The site on this GGDEF domain-containing protein from Bacillaceae posed a mixed chemical problem. Its helices, a strand and a short loop present many carboxylates, interspersed with basic, aromatic and aliphatic side chains. Covering nonpolar surface is generally favorable, but covering a charged group strips away water that a binder must replace with suitable partners.

Target sequence: YATPVYDQEGLIAIQGVLRDISEKVELQQRLEYKVTHDALTNVYNRGFFESQLDYFNWKRDVPVAVLICDVDELKLVNDHFGHRVGDSLIRETAKLLNSTVIENGIVARIGGDEFAVIFINTELLHIEKYLTDLRKEIDLFNSVSRPYRVKISVGYAYSPSSLGKMDALFVEADKKMYEEKIGKRKLVEL

Starting nanobody (VHH, 125 residues): EVQLVESGGGLVQPGGSLRLSCAASGFTSSGFGMAWFRQAPGKEREGVSGINLIDGSTYYADSVKGRFTISSDNAKNTVYLQMNSLRPEDTAVYYCARGLPSHHKWGDAEYYNYWGKGTLVTVSS

Folding the sequences together gives this model.
Amino acid sequence: YATPVYDQEGLIAIQGVLRDISEKVELQQRLEYKVTHDALTNVYNRGFFESQLDYFNWKRDVPVAVLICDVDELKLVNDHFGHRVGDSLIRETAKLLNSTVIENGIVARIGGDEFAVIFINTELLHIEKYLTDLRKEIDLFNSVSRPYRVKISVGYAYSPSSLGKMDALFVEADKKMYEEKIGKRKLVEL
Amino acid sequence: EVQLVESGGGLVQPGGSLRLSCAASGFTSSGFGMAWFRQAPGKEREGVSGINLIDGSTYYADSVKGRFTISSDNAKNTVYLQMNSLRPEDTAVYYCARGLPSHHKWGDAEYYNYWGKGTLVTVSS
Repeated sequence: YATPVYDQEGLIAIQGVLRDISEKVELQQRLEYKVTHDALTNVYNRGFFESQLDYFNWKRDVPVAVLICDVDELKLVNDHFGHRVGDSLIRETAKLLNSTVIENGIVARIGGDEFAVIFINTELLHIEKYLTDLRKEIDLFNSVSRPYRVKISVGYAYSPSSLGKMDALFVEADKKMYEEKIGKRKLVEL
Repeated sequence: EVQLVESGGGLVQPGGSLRLSCAASGFTSSGFGMAWFRQAPGKEREGVSGINLIDGSTYYADSVKGRFTISSDNAKNTVYLQMNSLRPEDTAVYYCARGLPSHHKWGDAEYYNYWGKGTLVTVSS
């Protein structure tokens, strides 16, 4: 019944069918969202991130970058101010990563204090611009007095071809992130 | 389907040695990190040793450094844990795990998606 029904029972039947279909679609969309997104931050979750690594590793060849980001001093914030404040730090970090939008960027939380970004069909200059914009947004966020500051360590790796490369890109990005993290410790301690 | 099967557990006297094996089978499209975790009765699961299959980097908990050695045989899809100078406090169920841990998260169980069923190691006189 694509046309309007001339009596109540016909109209109710058309509405009933459309409502029933709409409810199934909404339920399926809610389930898909929960399976693919991190509950604390609403960015993608680890499972979705891994599925995207696999997809670009095996199914589609594009220029790609992987960025790994670690939230500095989360344990100290949790120990000093409690887990509610630590959760706020994680949420705000996720907002900053996600709000510095790249049209084809996939932002995911992959661990308690770790995030990753996959940049699809991209160039090295786009990654560098993302990082420049992100640092500006972090500086703006930190210009307001809070119990914590957002501090991150970041590494990334780029390849003009994704097929067979995604695990190696992850490992390279992670190494660069950790080198940045270790460099900060050496400067502070002495 | 990825399966991880541990073997090599058993009863050993203090100061003795055991070698654990973890055989991986099935296709995995993500998972360059493998690690051994252990859980003693009444305690939380803890990371023991890890290895990055891409670059060969190895990691150890402070409590086992110098006594345990992790290695891999990529041709056999098998990871080993050589445990020497065993102590009663090493008594636990040892689990093999595979996932995508970052460098400094090698010992964090949430980074591992695939787990074996465990093998019991008992160190007792």

All structures and binding outcomes described here came from a structure prediction model, and none was measured. Residues are numbered sequentially along each chain, without an antibody numbering scheme. Every mutation was in the binder, and each variant was compared with the working design, the best obtained up to that point.

## Variant 1: K105R

K105R, in CDR3, was inferior by the score to the starting design. The binder's lysine had formed a salt bridge with target D113 and rested against target E114. Arginine kept the salt bridge but lost the packing, which suggested that positive charge alone did not capture what this position contributed. The starting sequence remained the working design.

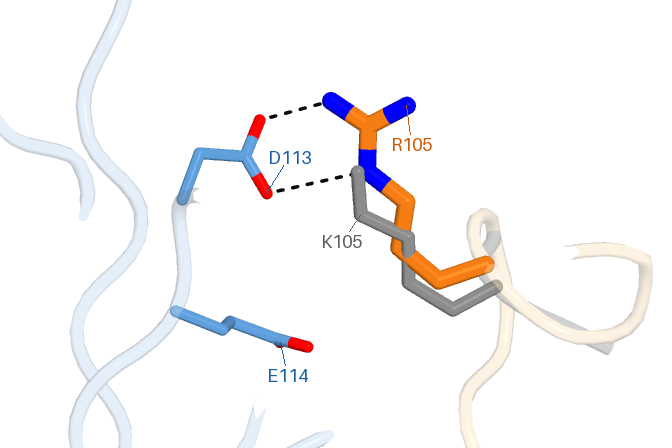
K105R, with the old side chain in gray, the new one in orange and target D113 and E114 in blue. In every panel, a dashed line is a polar contact in that particular model; the text goes by what most predictions agree on, which may be fewer bonds.

## Variant 2: E110Q+Y111T+N113G

The CDR3 combination E110Q+Y111T+N113G was far inferior by the score and was dropped. Binder E110 had touched target G111 and hydrogen-bonded to the backbone of target G112. Binder Y111 had lain against target R46, I110, G111 and E114, and binder N113 had hydrogen-bonded to target E50.

The mutations removed a charge, an aromatic ring and an amide at once. The variant could not be placed reliably on the target, so no new contacts could be read, and the cost could not be divided among the three.

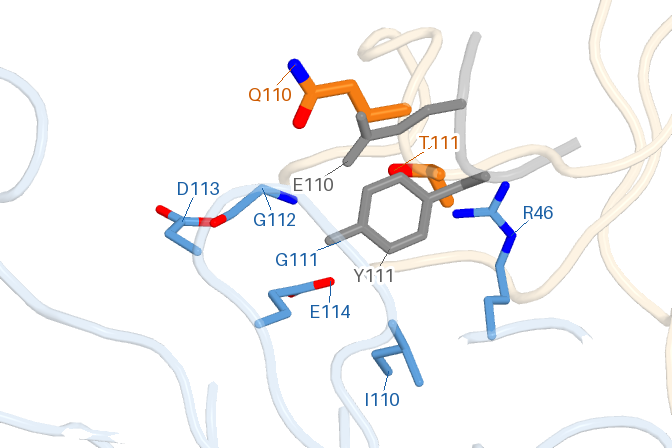
Y111T and E110Q beside target R46 and the stretch from I110 to E114.

## Variant 3: S102Y+E110Y

By the score, S102Y+E110Y was far inferior to the working design and was not kept. In CDR3, binder S102 had hydrogen-bonded to target E114, and binder E110 had met the target loop at G111 and G112. No dependable complex emerged with the two tyrosines. One or both rings may have been too bulky for these close polar contacts.

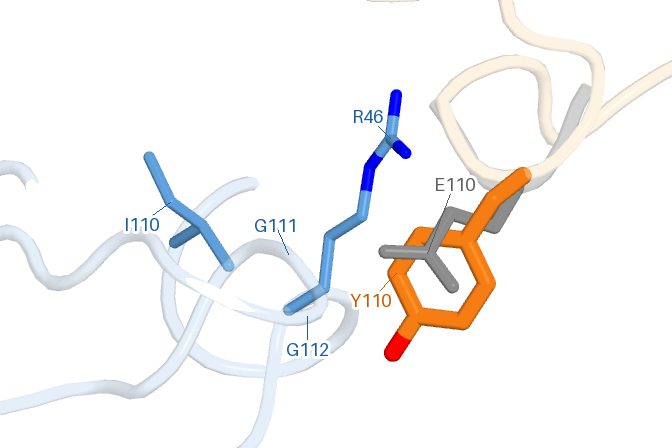
E110Y near target R46, I110, G111 and G112.

## Variant 4: Y111T

Y111T on its own proved far inferior by the score. The binder's tyrosine had spread across target R46, I110, G111 and E114, with a hydrogen bond to E114 and another, through backbone, to R46. With threonine, the binding geometry became uncertain.

Threonine also carries a hydroxyl, but it probably could neither reach the carboxylate nor cover the loop. This mutation was enough to reproduce the kind of failure seen in variant 2, although that did not clear the other two. Tyrosine was retained.

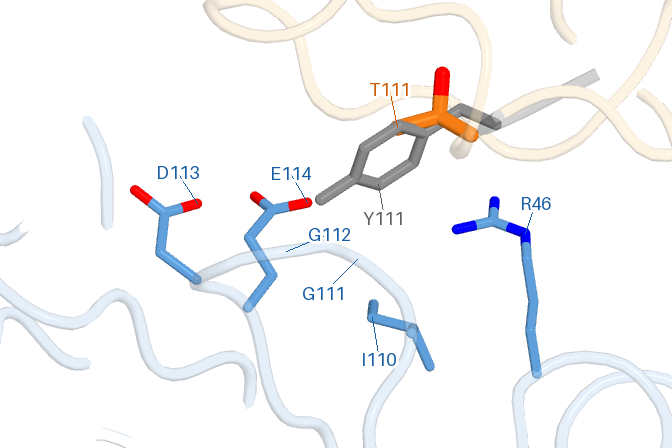
Y111T with target R46 and residues I110 through E114.

## Variant 5: H104R

H104R gave a variant far inferior by the score, and the working design stood. Binder H104, in CDR3, had hydrogen-bonded to target D70 and leaned on target Y178, whereas the arginine variant yielded no trustworthy arrangement. A cation might seem suited to a nearby aspartate, but the longer side chain may not have fitted where the compact ring did.

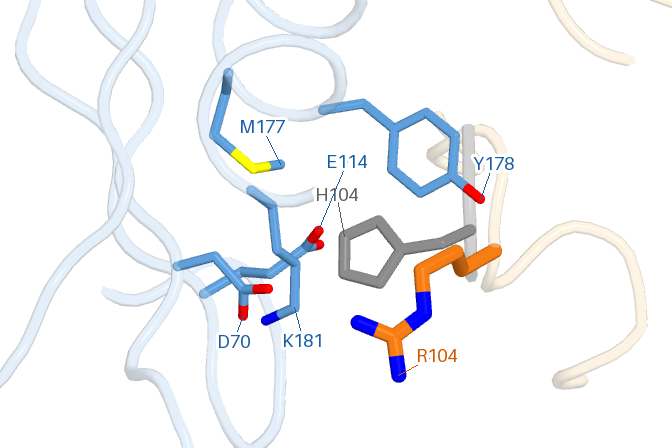
H104R among target D70, E114, M177, Y178 and K181.

## Variant 6: F32Y+Y111I

The pair F32Y+Y111I was far inferior by the score and was discarded. Binder F32, in CDR1, had sat against target D167, F170 and V171, and tyrosine added a hydroxyl to a ring in partly nonpolar surroundings. At binder position 111, isoleucine had no side-chain group able to hydrogen-bond to target E114.

The modelled complex was too uncertain to interpret. Variant 4 made the loss of Y111 a plausible cause, but F32Y could also have contributed.

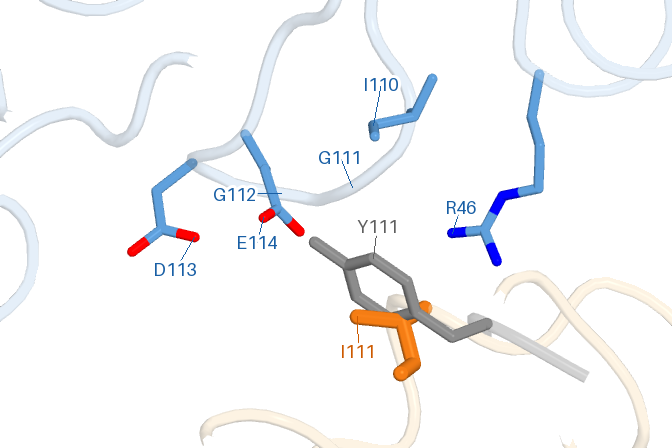
Y111I next to target R46 and the I110 to E114 segment.

## Variant 7: F32P+L100W

F32P+L100W was superior by the score and became the working design. Binder L100, in CDR3, had contacted target E50 and made a backbone hydrogen bond to target R46. Tryptophan lacked that bond but extended over target E50, L53, D54 and F170 and hydrogen-bonded to target D167. In CDR1, proline kept contact with target D167 and V171 while giving up F170.

Target F170 thus passed from one binder loop to another. The smaller proline may have made room for the indole, whose broad face and NH donor suit a patch both nonpolar and acidic, though neither mutation was tested alone. Elsewhere, binder S29 gained a hydrogen bond to target D167, while those from binder S30 to target D54 and binder H104 to target D70 disappeared.

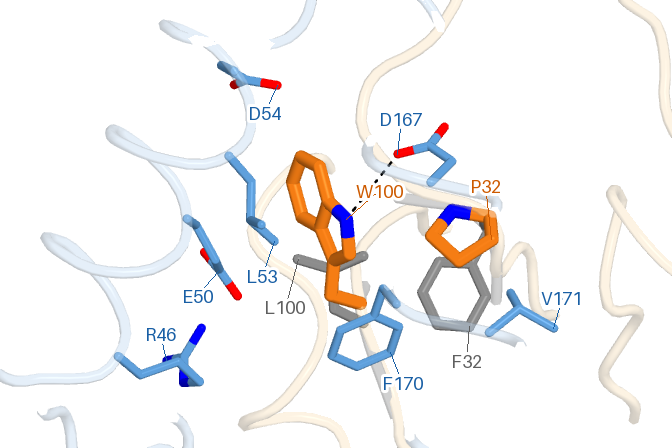
L100W and F32P with target R46, E50, L53, D54, D167, F170 and V171.

## Variant 8: K105M

Against the new working design, K105M was inferior by the score. Methionine lost the lysine's salt bridge to target D113 and only grazed target E114. It resembles lysine in shape but offers a carboxylate no hydrogen-bond donor. Together with variant 1, this suggested that the position needed both a polar bond and close packing. Lysine stayed.

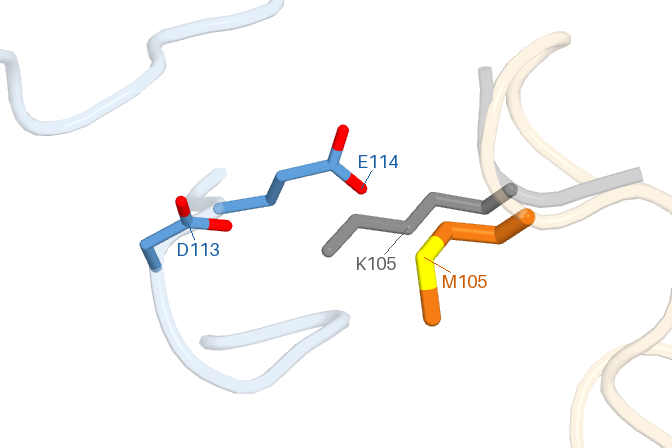
K105M opposite target D113 and E114.

## Variant 9: N52F

The CDR2 mutation N52F came out inferior by the score and was set aside. Binder N52 had packed against target V171, which the larger phenylalanine scarcely brushed. A new salt bridge between binder D55 and target K175 did not make up the difference. A nonpolar ring suits valine in principle, but this one apparently could not adopt a useful orientation.

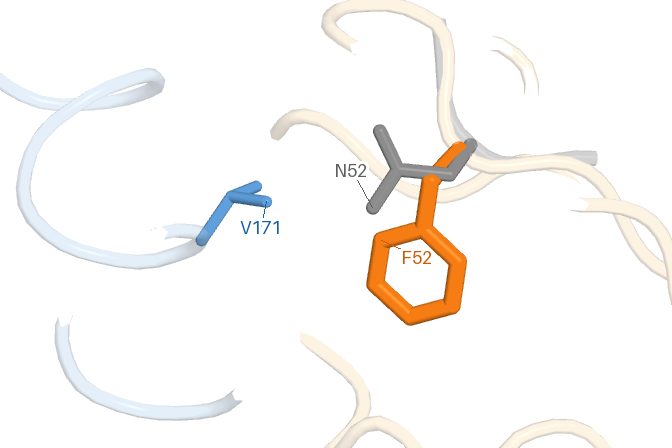
N52F alongside target V171.

## Variant 10: H103R

With H103R, the design was superior by the score, and the mutation was carried forward. Binder H103, in CDR3, had made backbone and side-chain hydrogen bonds to target D174 and touched target Y178. Arginine preserved the backbone bond, formed a salt bridge with D174 and lay along both K175 and Y178 of the target.

Either the charge pairing or the wider coverage of this helix could have helped. Meanwhile, binder W100 exchanged its hydrogen bond to target D167 for a packing contact.

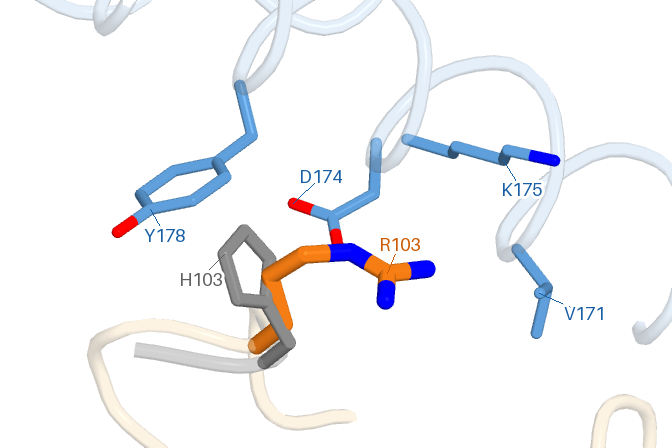
H103R with target V171, D174, K175 and Y178.

## Variant 11: S102T

S102T was superior by the score and joined the working design. Threonine kept the serine's hydrogen bond to target E114 and added packing against target E114 and D174. Its extra methyl group probably filled a small space while leaving the hydroxyl in place. Binder W100 also returned from packing against target D167 to hydrogen-bonding with it, and binder H104 gained a hydrogen bond to target E114.

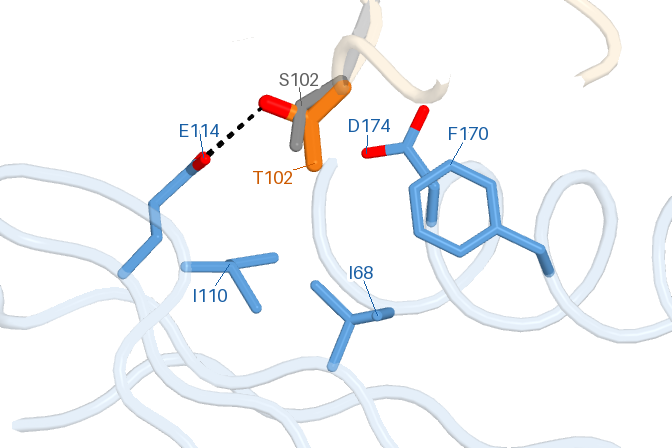
S102T amid target I68, I110, E114, F170 and D174.

## Variant 12: R103I+K105Y+Y111R

The triple mutation R103I+K105Y+Y111R was superior by the score, and all three changes were adopted. Binder I103 gave up the salt bridge to target D174 but kept the backbone bond and packed along target D174, K175 and Y178, so charge there appeared dispensable. Binder Y105 replaced the salt bridge to target D113 with a hydrogen bond and lay against both D113 and E114.

Binder Y111 had covered target I110 and G111 and hydrogen-bonded to target E114. Arginine instead bonded to the I110 backbone and formed a salt bridge with E114, plausibly because it had the reach that threonine lacked. The variant advanced despite placing this cation near target R46 and losing hydrogen bonds from binder H104 to target E114 and binder N113 to target R46. No single mutation could be credited.

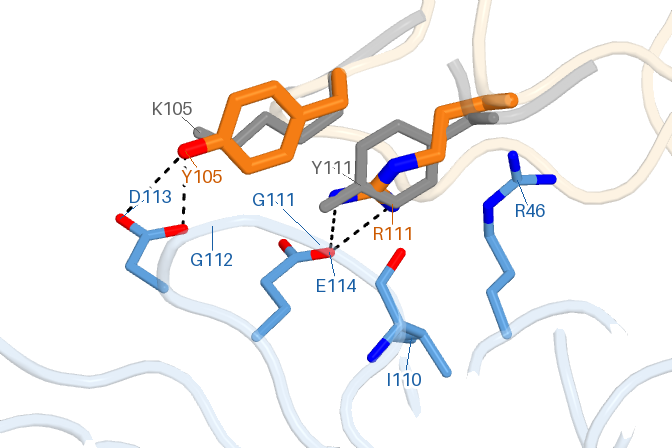
Y111R and K105Y by target R46 and residues I110 through E114.

## Variant 13: P32I+I54L+Y105K

P32I+I54L+Y105K was far inferior by the score, leaving the working design unchanged. Binder I32 added target F170 to the proline's contacts, and binder L54, in CDR2, shifted from target A168 to D167 while staying on V171. Binder K105 recovered the salt bridge to target D113 but lost the tyrosine's packing.

Binder N52 also left target V171, although binder H104 reached target K181 and binder R111 no longer sat close to target R46. These mixed changes did not explain so large a drop. Lost packing at binder position 105 and crowding near W100 were both possible causes.

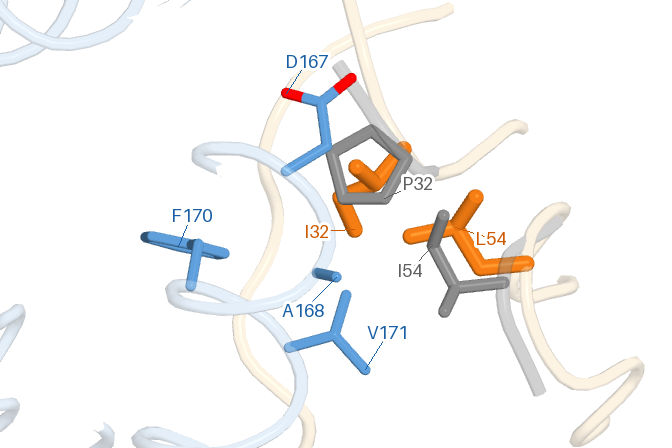
P32I and I54L facing target D167, A168, F170 and V171.

## Variant 14: T28R+I54V

T28R+I54V was comparable by the score to the working design and was not adopted. Binder T28, in CDR1, had only skimmed target D54 and W58. Arginine settled against W58 but brought its charge near target K59. Binder V54 kept the isoleucine's contacts with target A168 and V171 and added D167. Gains and costs may have cancelled, or both mutations may have mattered little.

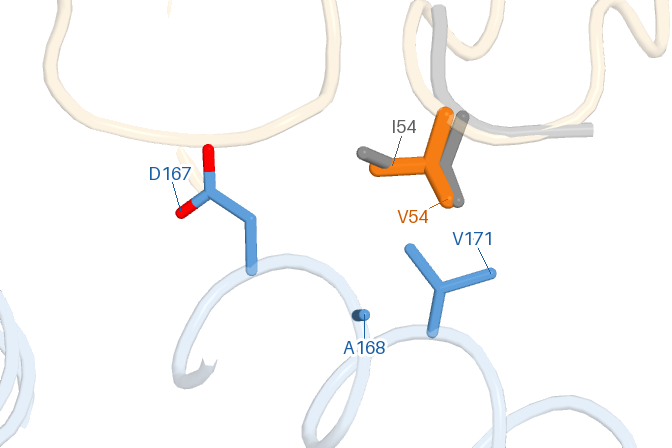
I54V beside target D167, A168 and V171.

## Variant 15: P32Y+Y105W+R111Y

By the score, P32Y+Y105W+R111Y was far inferior, and it was rejected. Binder Y32 added contact with target F170, while binder W105 made the same kinds of contact with target D113 and E114 as tyrosine had. Binder Y111 traded the salt bridge with target E114 for a hydrogen bond and again engaged target R46, I110 and G111.

The losses lay largely elsewhere: binder N52 and I54 both left target V171, and binder W100 left target L53. A large ring at binder position 32 may have displaced these neighbors, which would fit variant 13, but neither variant isolated that position.

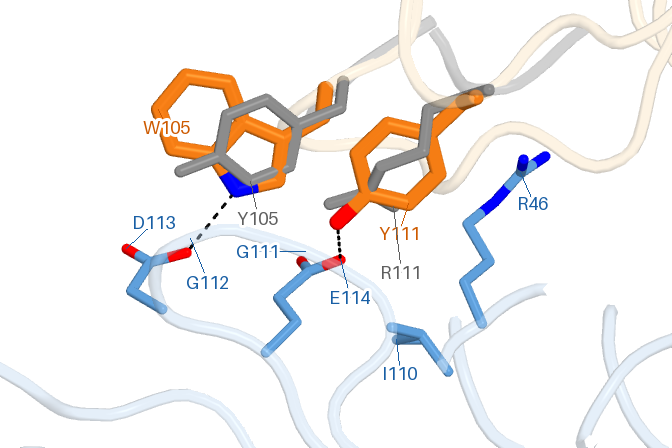
R111Y and Y105W with target R46 and the stretch from I110 to E114.

## The final design

Variant 12 was the best overall, carrying F32P+L100W+S102T+H103I+K105Y+Y111R relative to the start. It was far superior by the score to the starting nanobody, and its interface was predicted with confidence.

Final sequence: EVQLVESGGGLVQPGGSLRLSCAASGFTSSGPGMAWFRQAPGKEREGVSGINLIDGSTYYADSVKGRFTISSDNAKNTVYLQMNSLRPEDTAVYYCARGWPTIHYWGDAERYNYWGKGTLVTVSS

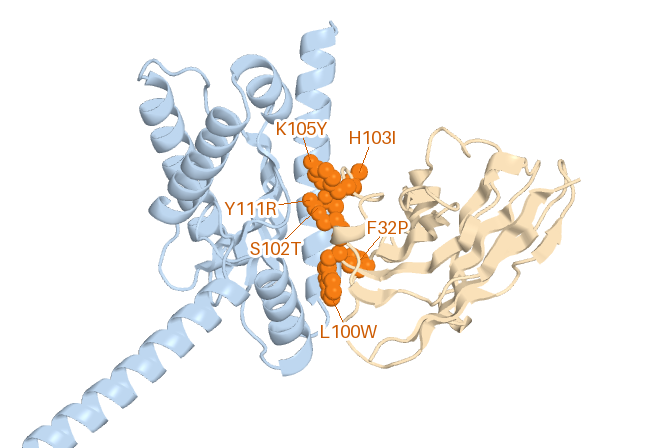
The whole final complex, with the target in pale blue, the binder in pale orange and side chains that differ from the start as orange spheres.

## What the predictions favored

The predictions favored an interface carried mainly by CDR3, with side chains that combined packing and polar bonding. At binder position 100, tryptophan covered target E50, L53 and F170 and bonded to D167, in partnership with a compact proline at binder position 32. Binder N52 and I54 completed the cover of target V171.

Around target D113 and E114, the preferred binder residues were a small, branched hydroxyl side chain at 102, a donor that also packed closely at 105, and a long donor such as arginine or tyrosine at 111. Binder position 103 accepted arginine or isoleucine, both lying along target K175 and Y178 with a backbone bond to D174. Binder H104, E110 and N113 were retained, though only H104 was tested alone.

The predictions disfavored threonine at binder position 111, arginine at 104, arginine or methionine at 105 and phenylalanine at 52. Less certainly, they argued against isoleucine at 111, tyrosines at 102 and 110 together, and bulk at 32 alongside W100. Acidic as the site was, a positive charge appeared to help predicted binding only where the side chain also fitted.